The target is a bacterial acylphosphatase, a small enzyme that hydrolyses acyl phosphates. The site spans two helical stretches and their neighbouring loops, and the binder is an antibody Fv. The structures and binding effects described here all come from prediction rather than measurement.

Target sequence: MQVFYSGRVQGVGFRYTVRATATGYEVAGTVANLADGRVQLIVEGAPEELESFRQAIRDSGLAHFIEHEEVTRSDARNDFRGFEIVR

Starting Fv: VH: QVQLQESGPGLVKPSETLSLTCTVSGSSLSKYLWHWVRQPPGKGLEGLGVIKRLGATNYNSALMSRVTISKDNSKSQVSLKMSSLTAADTAVYYCARVDPILGMDVWGQGTTVTVSS VL: DIQMTQSPSSLSASLGDRVTISCSASQGIYNNLNWYQQKPDGTVKLLIYYASKLYSGVPSRFSGSGSGTDYTLTISSLQPEDIATYYCQQWFDLPWTFGGGTKLEIK

Backbone model:
């Protein structure tokens, strides 16, 4: 699953709170700031775990920073071993 | 109404294995994470470990070789096992439900475990 | 592991006083901090989540603040039922860890 977050999502601790949220879910992947001001989330796991993780991000203290969320789903490639911030 | 009830032996001998059960009513096990926390007499709260929704676990770094947390969704039970007990393991043991947004939003009443020869 | 240091370890105050309790993390935790209340009978309740958000049903005299490594729980006007031990807890990284606690008594 890939998600692009738009809004006031950089410089507010967004990526760090996403990483903290991920510790409560059985997911692996990355979160990164993009040069265009968006945040990119790439995450793999069971479909229900991924949806619950995405919902937790929206229900967190970050909700008011998010103006738009663009979601793309694909098959897992097992490219990740944990969850990390990569810029 | 969500209720968590810890149960197990009150007195255990050194070197034995502690087995505790948290029985959950009014809540699904599979929607939440479950945390075991203990409190030695006159001391603070110490997290023992968490079991995640799909069964993955994370344990207190100092205790990870001795602690196992499991759950049985069909019995609505979360279990703690701790091997090689010493007097330092004497404590009140709590289970807690972990909401992914709120944290430990529901706690059991705790059960006292005394480790004595 | 992230270490949480609470101060003071105990506190005595009068009814109606403003009470503050401090919690310091060994690294930045980005507001991933909760406050819990443990009553004398051992009952534990969530008060504050995400550093400053009031849990449902918690009286408005309780508030949380802070950022980075330094966080504060405030009781604006101490009531008799606030006799308890208060714990901070970080949930930024596993294992989740508690502060040492602050025992609050009324003079």

Numbering is sequential along each chain. Binder residues carry a VH or VL label, and unlabelled residues belong to the target. At the start, the backbone of VH residues 54 to 56 in CDR-H2 hydrogen-bonds to Glu26, CDR-H3 lies against Tyr25, Ala56 and Asp59, and VL covers the helix from Tyr16 to Thr23.

## VH Leu54Trp

VH Leu54 packs against Glu26 and Glu49 and makes a backbone hydrogen bond to Glu26. With tryptophan here, the modelled interaction gets much weaker. The indole lies against Gly24, Tyr25 and Glu26, but the backbone bond is gone, as are the hydrogen bonds from VH Lys52 to Thr23 and VH Arg53 to Ser52. The bulky ring probably displaces the loop.

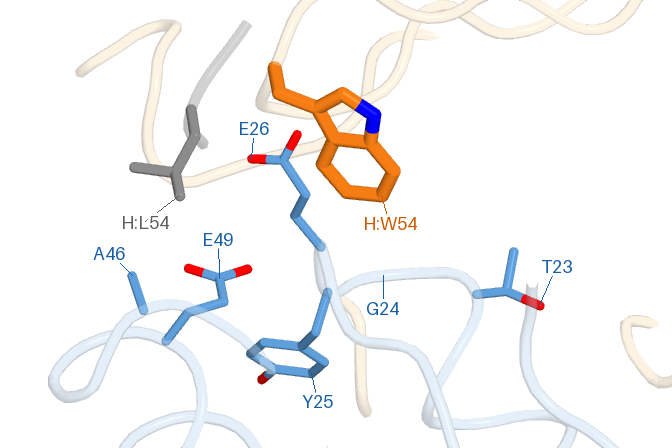
VH Leu54Trp near Gly24, Tyr25, Glu26 and Glu49, with the old side chain gray, the new one orange and target residues blue. Each close-up shows one of several predicted models, with close polar atoms joined by dashes; only those that persist from model to model count as bonds in the text.

## VH Leu54Phe

A smaller aromatic replaces the same leucine against Glu26 and Glu49. This is predicted to destabilize the complex severely. No reliable pose emerges, but the two variants together suggest that this position has little room for a ring.

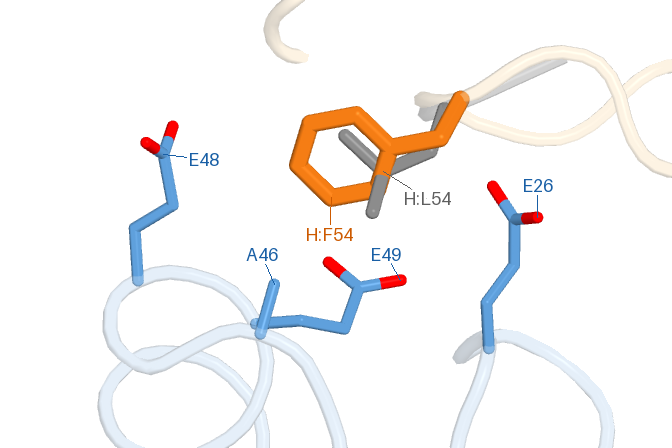
VH Leu54Phe beside Glu26, Ala46, Glu48 and Glu49.

## VH Leu29Ile + Ala56Lys + Pro100Phe + VL Trp91Ala

VH Ala56 holds Glu26 by packing and a backbone hydrogen bond, VH Pro100 touches Tyr25, and VL Trp91 rests on Ala20. VH Leu29 makes no persistent contact. The modelled interaction gets stronger, and this variant becomes the parent.

VH Phe100 spreads across Thr21, Gly24 and Tyr25, while VH Lys56 keeps both Glu26 contacts. VL Ala91 only grazes Ala20, and VH Ile29 stays off the target. The broader aromatic contact may help, but its share cannot be separated from the other three substitutions.

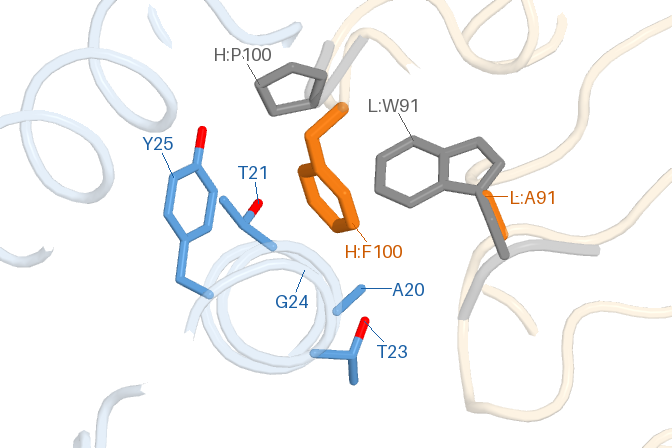
VH Pro100Phe and VL Trp91Ala with Ala20, Thr21, Gly24 and Tyr25.

## VH Leu54Lys + Gly55Ser

Both original residues bond to Glu26 through their backbones, and the leucine also packs against Glu26 and Glu49. The pair is predicted to destabilize the complex. Both hydrogen bonds survive, but VH Lys54 loses the Glu49 contact and forms no salt bridge with either glutamate. Poorer packing or the loss of glycine's backbone freedom could be responsible.

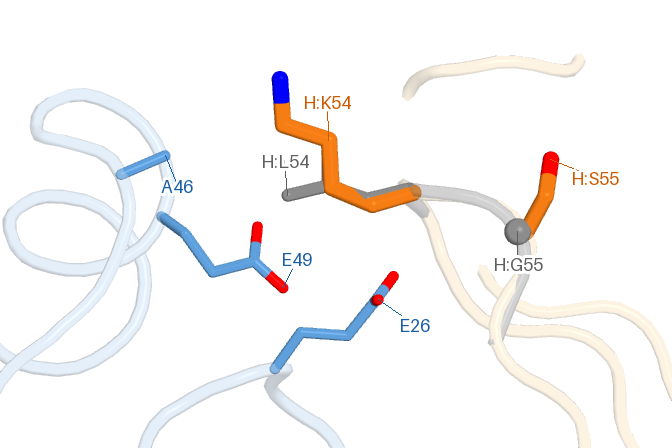
VH Leu54Lys + Gly55Ser near Glu26, Ala46 and Glu49.

## VH Lys56Arg + VL Tyr30Ile + Asn32Asp + Phe92Tyr

In the parent, VH Lys56 engages Glu26, VL Tyr30 and VL Phe92 meet Tyr16, and the latter also covers Ala20. VL Asn32 brushes Thr17 and Ala20. Changing all four makes the modelled interaction far weaker. The Fv has no dependable placement, so the loss cannot be traced to a particular contact.

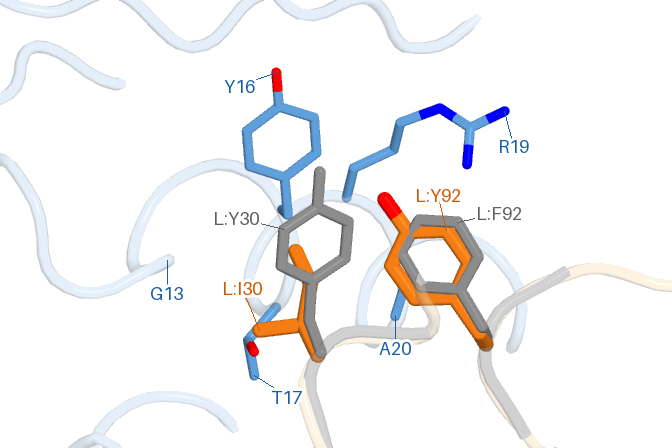
VL Phe92Tyr and VL Tyr30Ile laid onto the parent's pose, near Tyr16, Thr17 and Ala20.

## VL Tyr30Ile

This variant isolates one of those four substitutions, at the CDR-L1 tyrosine lying against Tyr16. It is predicted to destabilize the complex greatly. Isoleucine still reaches Tyr16, but VL Tyr50 no longer packs against Thr17. A short, branched side chain seems a poor replacement for the flat phenol ring, and it could account for much of the preceding result.

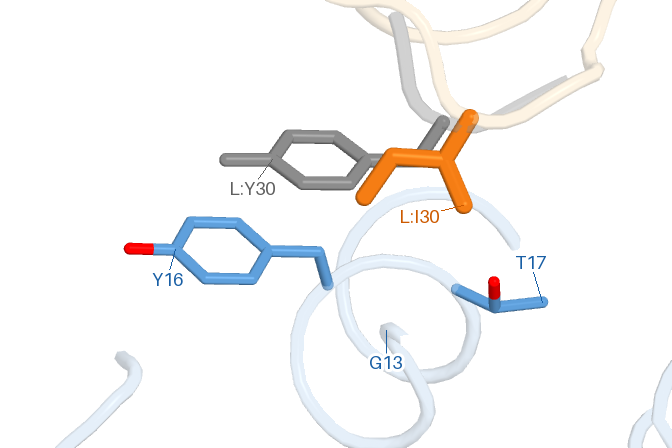
VL Tyr30Ile with Gly13, Tyr16 and Thr17.

## VH Leu33Ile + VL Tyr30Leu + Asn32Asp + Asp93Gly

VH Leu33 sits on Gly24 and VL Tyr30 on Tyr16, while VL Asn32 skims Thr17 and Ala20 and VL Asp93 forms a salt bridge with Arg19. The modelled interaction becomes much weaker, with no trustworthy pose. Losing the VL Tyr30 ring is again a plausible cause, though the other substitutions may contribute.

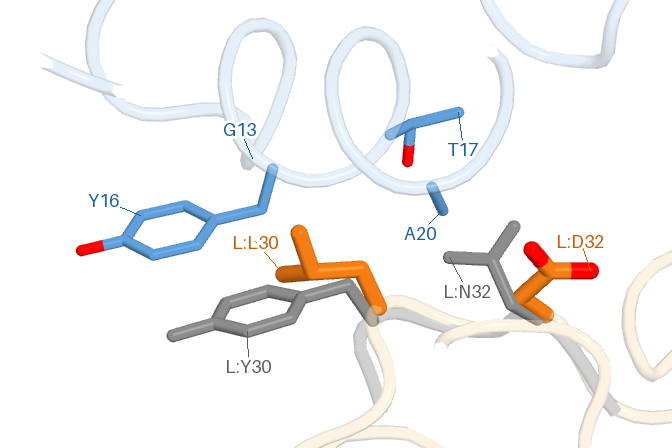
VL Tyr30Leu + Asn32Asp laid onto the parent's pose, beside Tyr16, Thr17 and Ala20.

## VH Phe100Gln + VL Trp96Phe

VH Phe100 covers Thr21, Gly24 and Tyr25, whereas VL Trp96 just reaches Thr23. Predicted stability is about unchanged, and the parent stays. The glutamine keeps the Tyr25 contact and hydrogen-bonds to the Thr21 backbone, while VL Phe96 has no lasting contact. The new polar bond may compensate for lost packing.

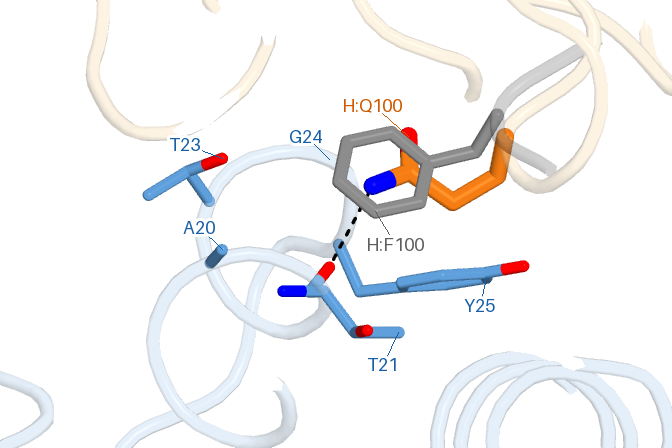
VH Phe100Gln near Thr21, Gly24 and Tyr25.

## VL Tyr55Gln

VL Tyr55, in CDR-L2, has no consistent contact with the target. Glutamine here is predicted to stabilize the complex and is carried forward. It makes no steady contact either, so the contacts do not explain the gain. An indirect effect on neighbouring loops is possible.

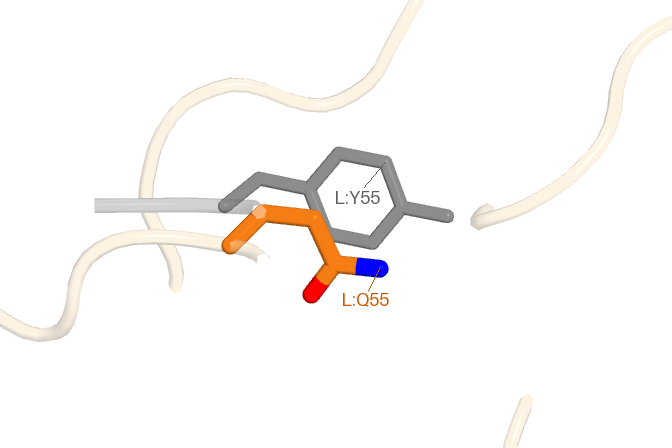
VL Tyr55Gln, with no target residue close enough to draw.

## VH Leu33Gln + Lys56Asn

VH Leu33 rests on Gly24, and VH Lys56 packs against Glu26 while bonding to it through the backbone. With two amides in their place, the modelled interaction gets far weaker.

Each finds a hydrogen bond, VH Gln33 to the Gly24 backbone and VH Asn56 to Glu26, and VH Ile101 gains Thr21 and Ser60. However, the backbone bonds from VH Gly55 to Glu26 and VH Phe100 to Tyr25 disappear, along with the packing of VH Leu102 on Thr21. The new contacts apparently cost more in loop fit than they return.

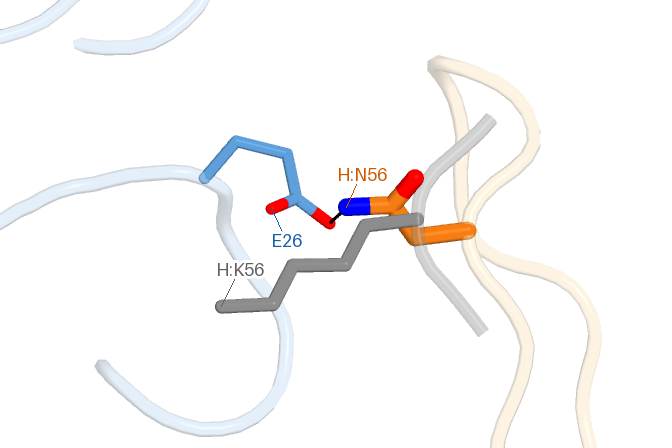
VH Lys56Asn beside Glu26.

## VH Ser30Lys

VH Ser30 lies in CDR-H1 without a steady target partner. Lysine leaves the modelled interaction much as it was and is not kept. It also finds no partner, so its charge probably sits too far out to matter.

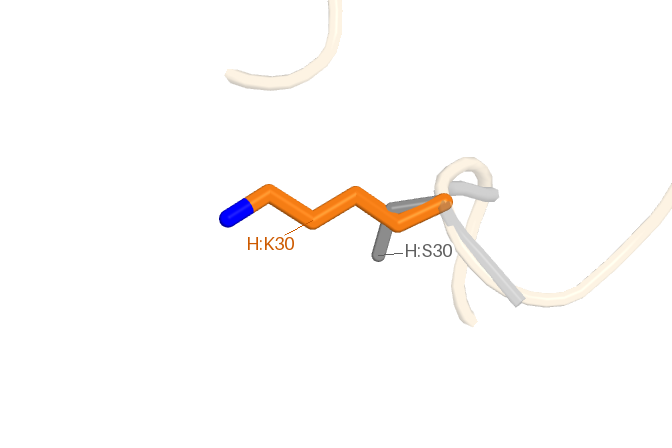
VH Ser30Lys, with no target residue within drawing range.

## VL Asn32His

In the current parent, VL Asn32 hydrogen-bonds to Thr17 and packs against Ala20. Histidine makes no appreciable difference to predicted stability, so asparagine stays. The ring touches both residues without the hydrogen bond, and VL Tyr50 shifts its packing from Thr17 to Leu62. This looks like an even exchange.

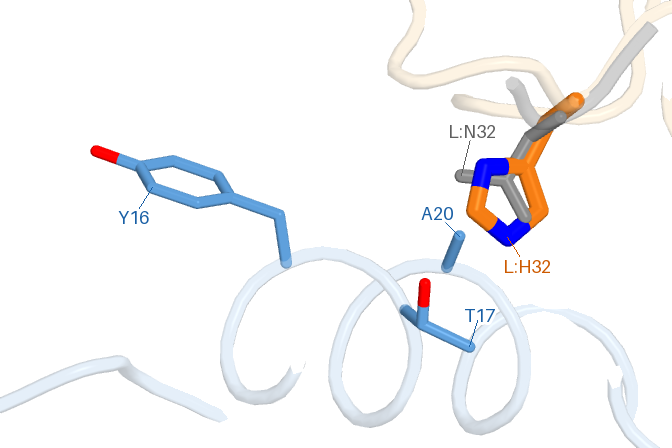
VL Asn32His with Tyr16, Thr17 and Ala20.

## VH Leu102Gln

VH Leu102, in CDR-H3, lies against Thr21 and Gly24. The modelled interaction gets weaker with glutamine. Both contacts go, as does the backbone bond from VH Phe100 to Tyr25, although VH Arg53 now touches that tyrosine. The nonpolar leucine likely helps seat the whole loop.

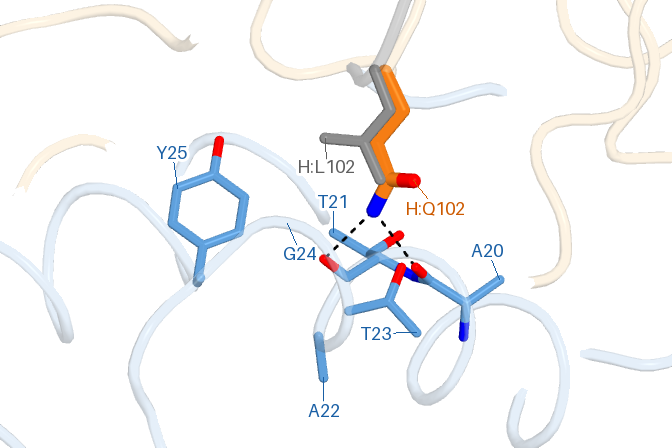
VH Leu102Gln beside the target stretch from Ala20 to Tyr25.

## VL Asp93Gly

This substitution removes the CDR-L3 carboxylate that pairs with Arg19. The complex is predicted to be about as stable as before, and the parent is retained. Glycine merely brushes Thr23, while VL Trp96 gains a hydrogen bond to that threonine. Either this offsets the loss or the salt bridge is worth little, as is common for exposed ion pairs.

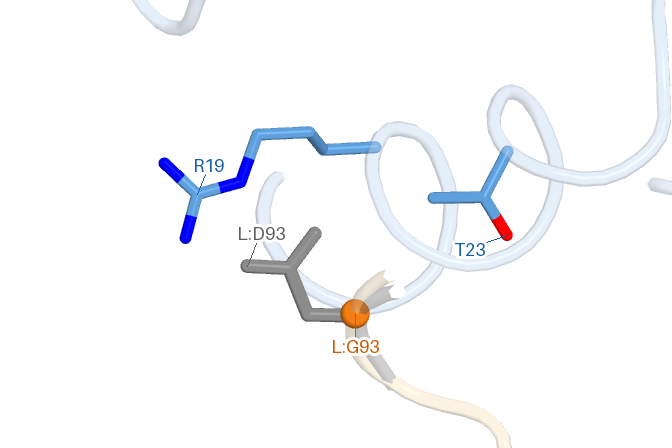
VL Asp93Gly with Arg19 and Thr23.

## VH Leu33Pro + Arg53Tyr

VH Leu33 covers Gly24, and VH Arg53 makes a salt bridge to Glu49 and a hydrogen bond to Ser52. Together the substitutions are predicted to destabilize the complex sharply, leaving no well-defined pose. Proline may distort CDR-H1, and tyrosine cannot supply the ion pair, but neither is tested alone.

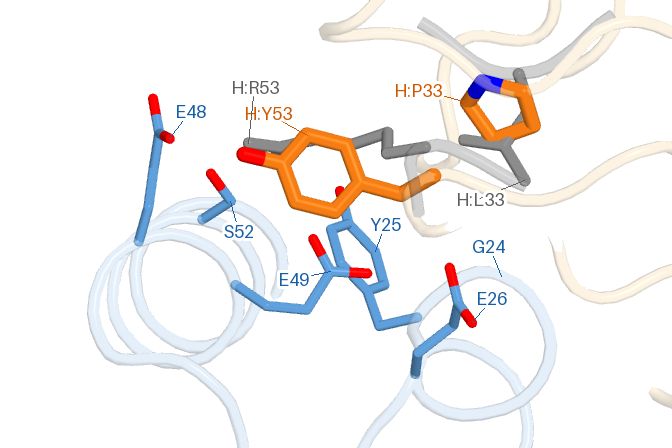
VH Leu33Pro + Arg53Tyr laid onto the parent's pose, near Gly24, Glu49 and Ser52.

## VH Gly103Leu + Met104Phe

Neither of these CDR-H3 residues holds a contact with the target. Enlarging both makes the modelled interaction stronger, and the variant becomes the parent.

The new side chains also stay off the target. Elsewhere, VH Lys52 gains packing on Gly24, VH Phe100 on Gln55 and VH Ile101 on Ala56, while VL Asn32 leaves Ala20 and VL Tyr50 loses its hydrogen bond to Thr17. The added bulk may reshape the loop from behind.

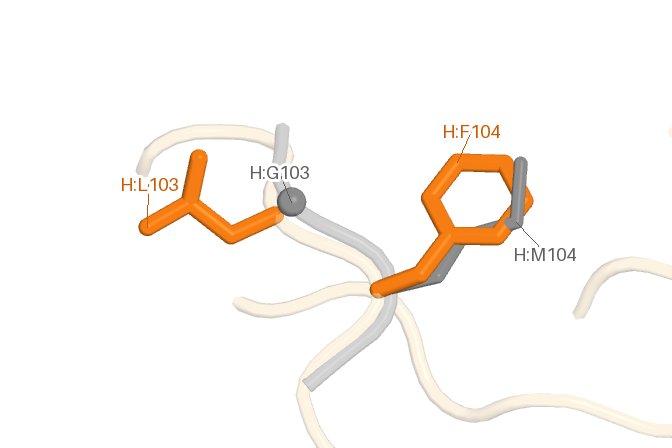
VH Gly103Leu + Met104Phe, with no target residue near enough to show.

## VH Ile101Pro + VL Tyr30Phe

VH Ile101 packs against Ala56 and Asp59, and VL Tyr30 against Tyr16. This pair is predicted to destabilize the complex. VL Phe30 keeps its contact, but the proline only skims Asp59 and Ser60. VH Phe100 moves from Gln55 to Gly24 and Tyr25 and loses its backbone bond. A disturbed CDR-H3 seems the likelier cause, though the missing tyrosine hydroxyl could also matter.

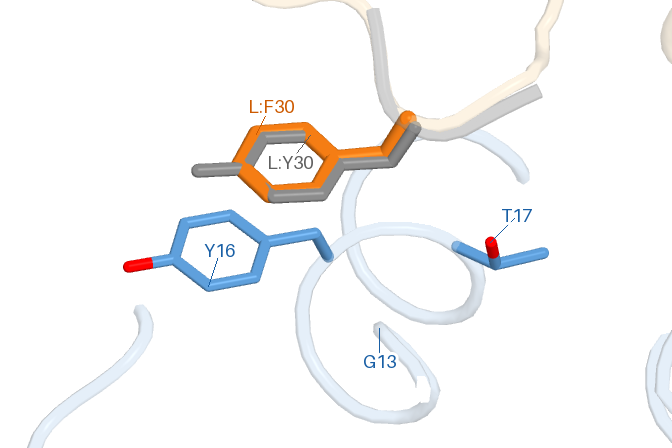
VL Tyr30Phe with Gly13, Tyr16 and Thr17.

## VH Lys56Ser + Asp99Asn + Phe100Pro + VL Asp93Glu

VH Lys56 engages Glu26, VH Asp99 has no regular partner, and VL Asp93 pairs with Arg19. VH Phe100 packs against Gln55, Ala56 and Asp59, with a backbone bond to Tyr25. The modelled interaction is essentially unchanged, and the variant is not kept.

VH Ser56 hydrogen-bonds to Glu26, VH Asn99 stays clear, and VL Glu93 loses the salt bridge. VH Pro100 keeps the Tyr25 bond without the packing, and VH Ile101 gains Ser60. Barring compensation among the substitutions, the phenyl ring appears dispensable.

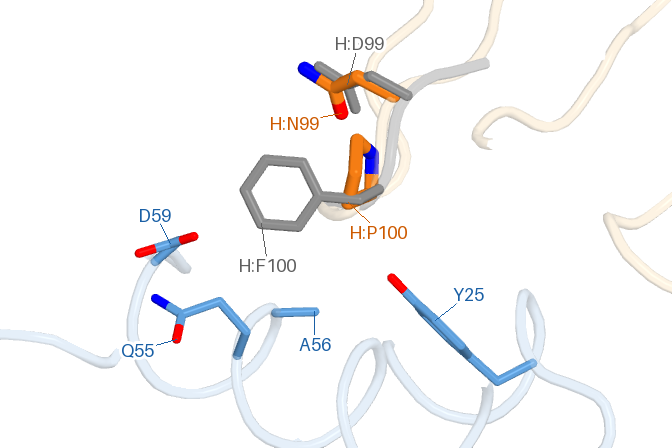
VH Asp99Asn + Phe100Pro near Tyr25, Gln55, Ala56 and Asp59.

## What this target wants

The best design is the parent established by VH Gly103Leu + Met104Phe, which also carries VH Leu29Ile + Ala56Lys + Pro100Phe and VL Tyr55Gln + Trp91Ala. Its interface is confidently predicted, and its modelled interaction is far stronger than that of the starting Fv.

Final Fv: VH: QVQLQESGPGLVKPSETLSLTCTVSGSSISKYLWHWVRQPPGKGLEGLGVIKRLGKTNYNSALMSRVTISKDNSKSQVSLKMSSLTAADTAVYYCARVDFILLFDVWGQGTTVTVSS VL: DIQMTQSPSSLSASLGDRVTISCSASQGIYNNLNWYQQKPDGTVKLLIYYASKLQSGVPSRFSGSGSGTDYTLTISSLQPEDIATYYCQQAFDLPWTFGGGTKLEIK

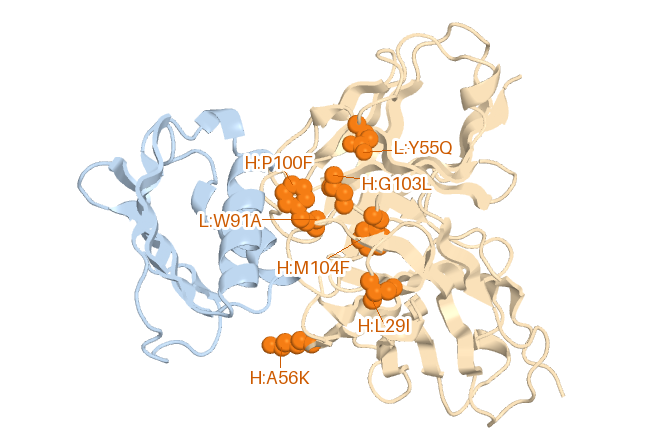
The final complex, with the target pale blue, the binder pale orange and side chains that differ from the start as orange spheres.

The predictions favor a binder that surrounds Gly24, Tyr25 and Glu26 with backbone hydrogen bonds and close nonpolar packing. VH residues 54 to 56 hold Glu26, with leucine and glycine the best of those tried at the first two positions. Aliphatic side chains appear to suit VH 33 over Gly24, VH 101 over Ala56 and Asp59, and VH 102 over Thr21 and Gly24, although only the last is tested alone. On the VL side, Tyr16 is best met by tyrosine at VL 30, with VL Phe92 alongside.

There is more latitude at VH 100, VL 32 accepts histidine, and the Arg19 salt bridge appears optional. Positions without direct contact also deserve attention, since glutamine at VL 55 and the bulky pair at VH 103 and 104 both improve predicted binding. The changes to avoid are aromatics at VH 54, an aliphatic replacement at VL 30, and polar residues or prolines in place of the aliphatic contacts, even where they offer a new hydrogen bond.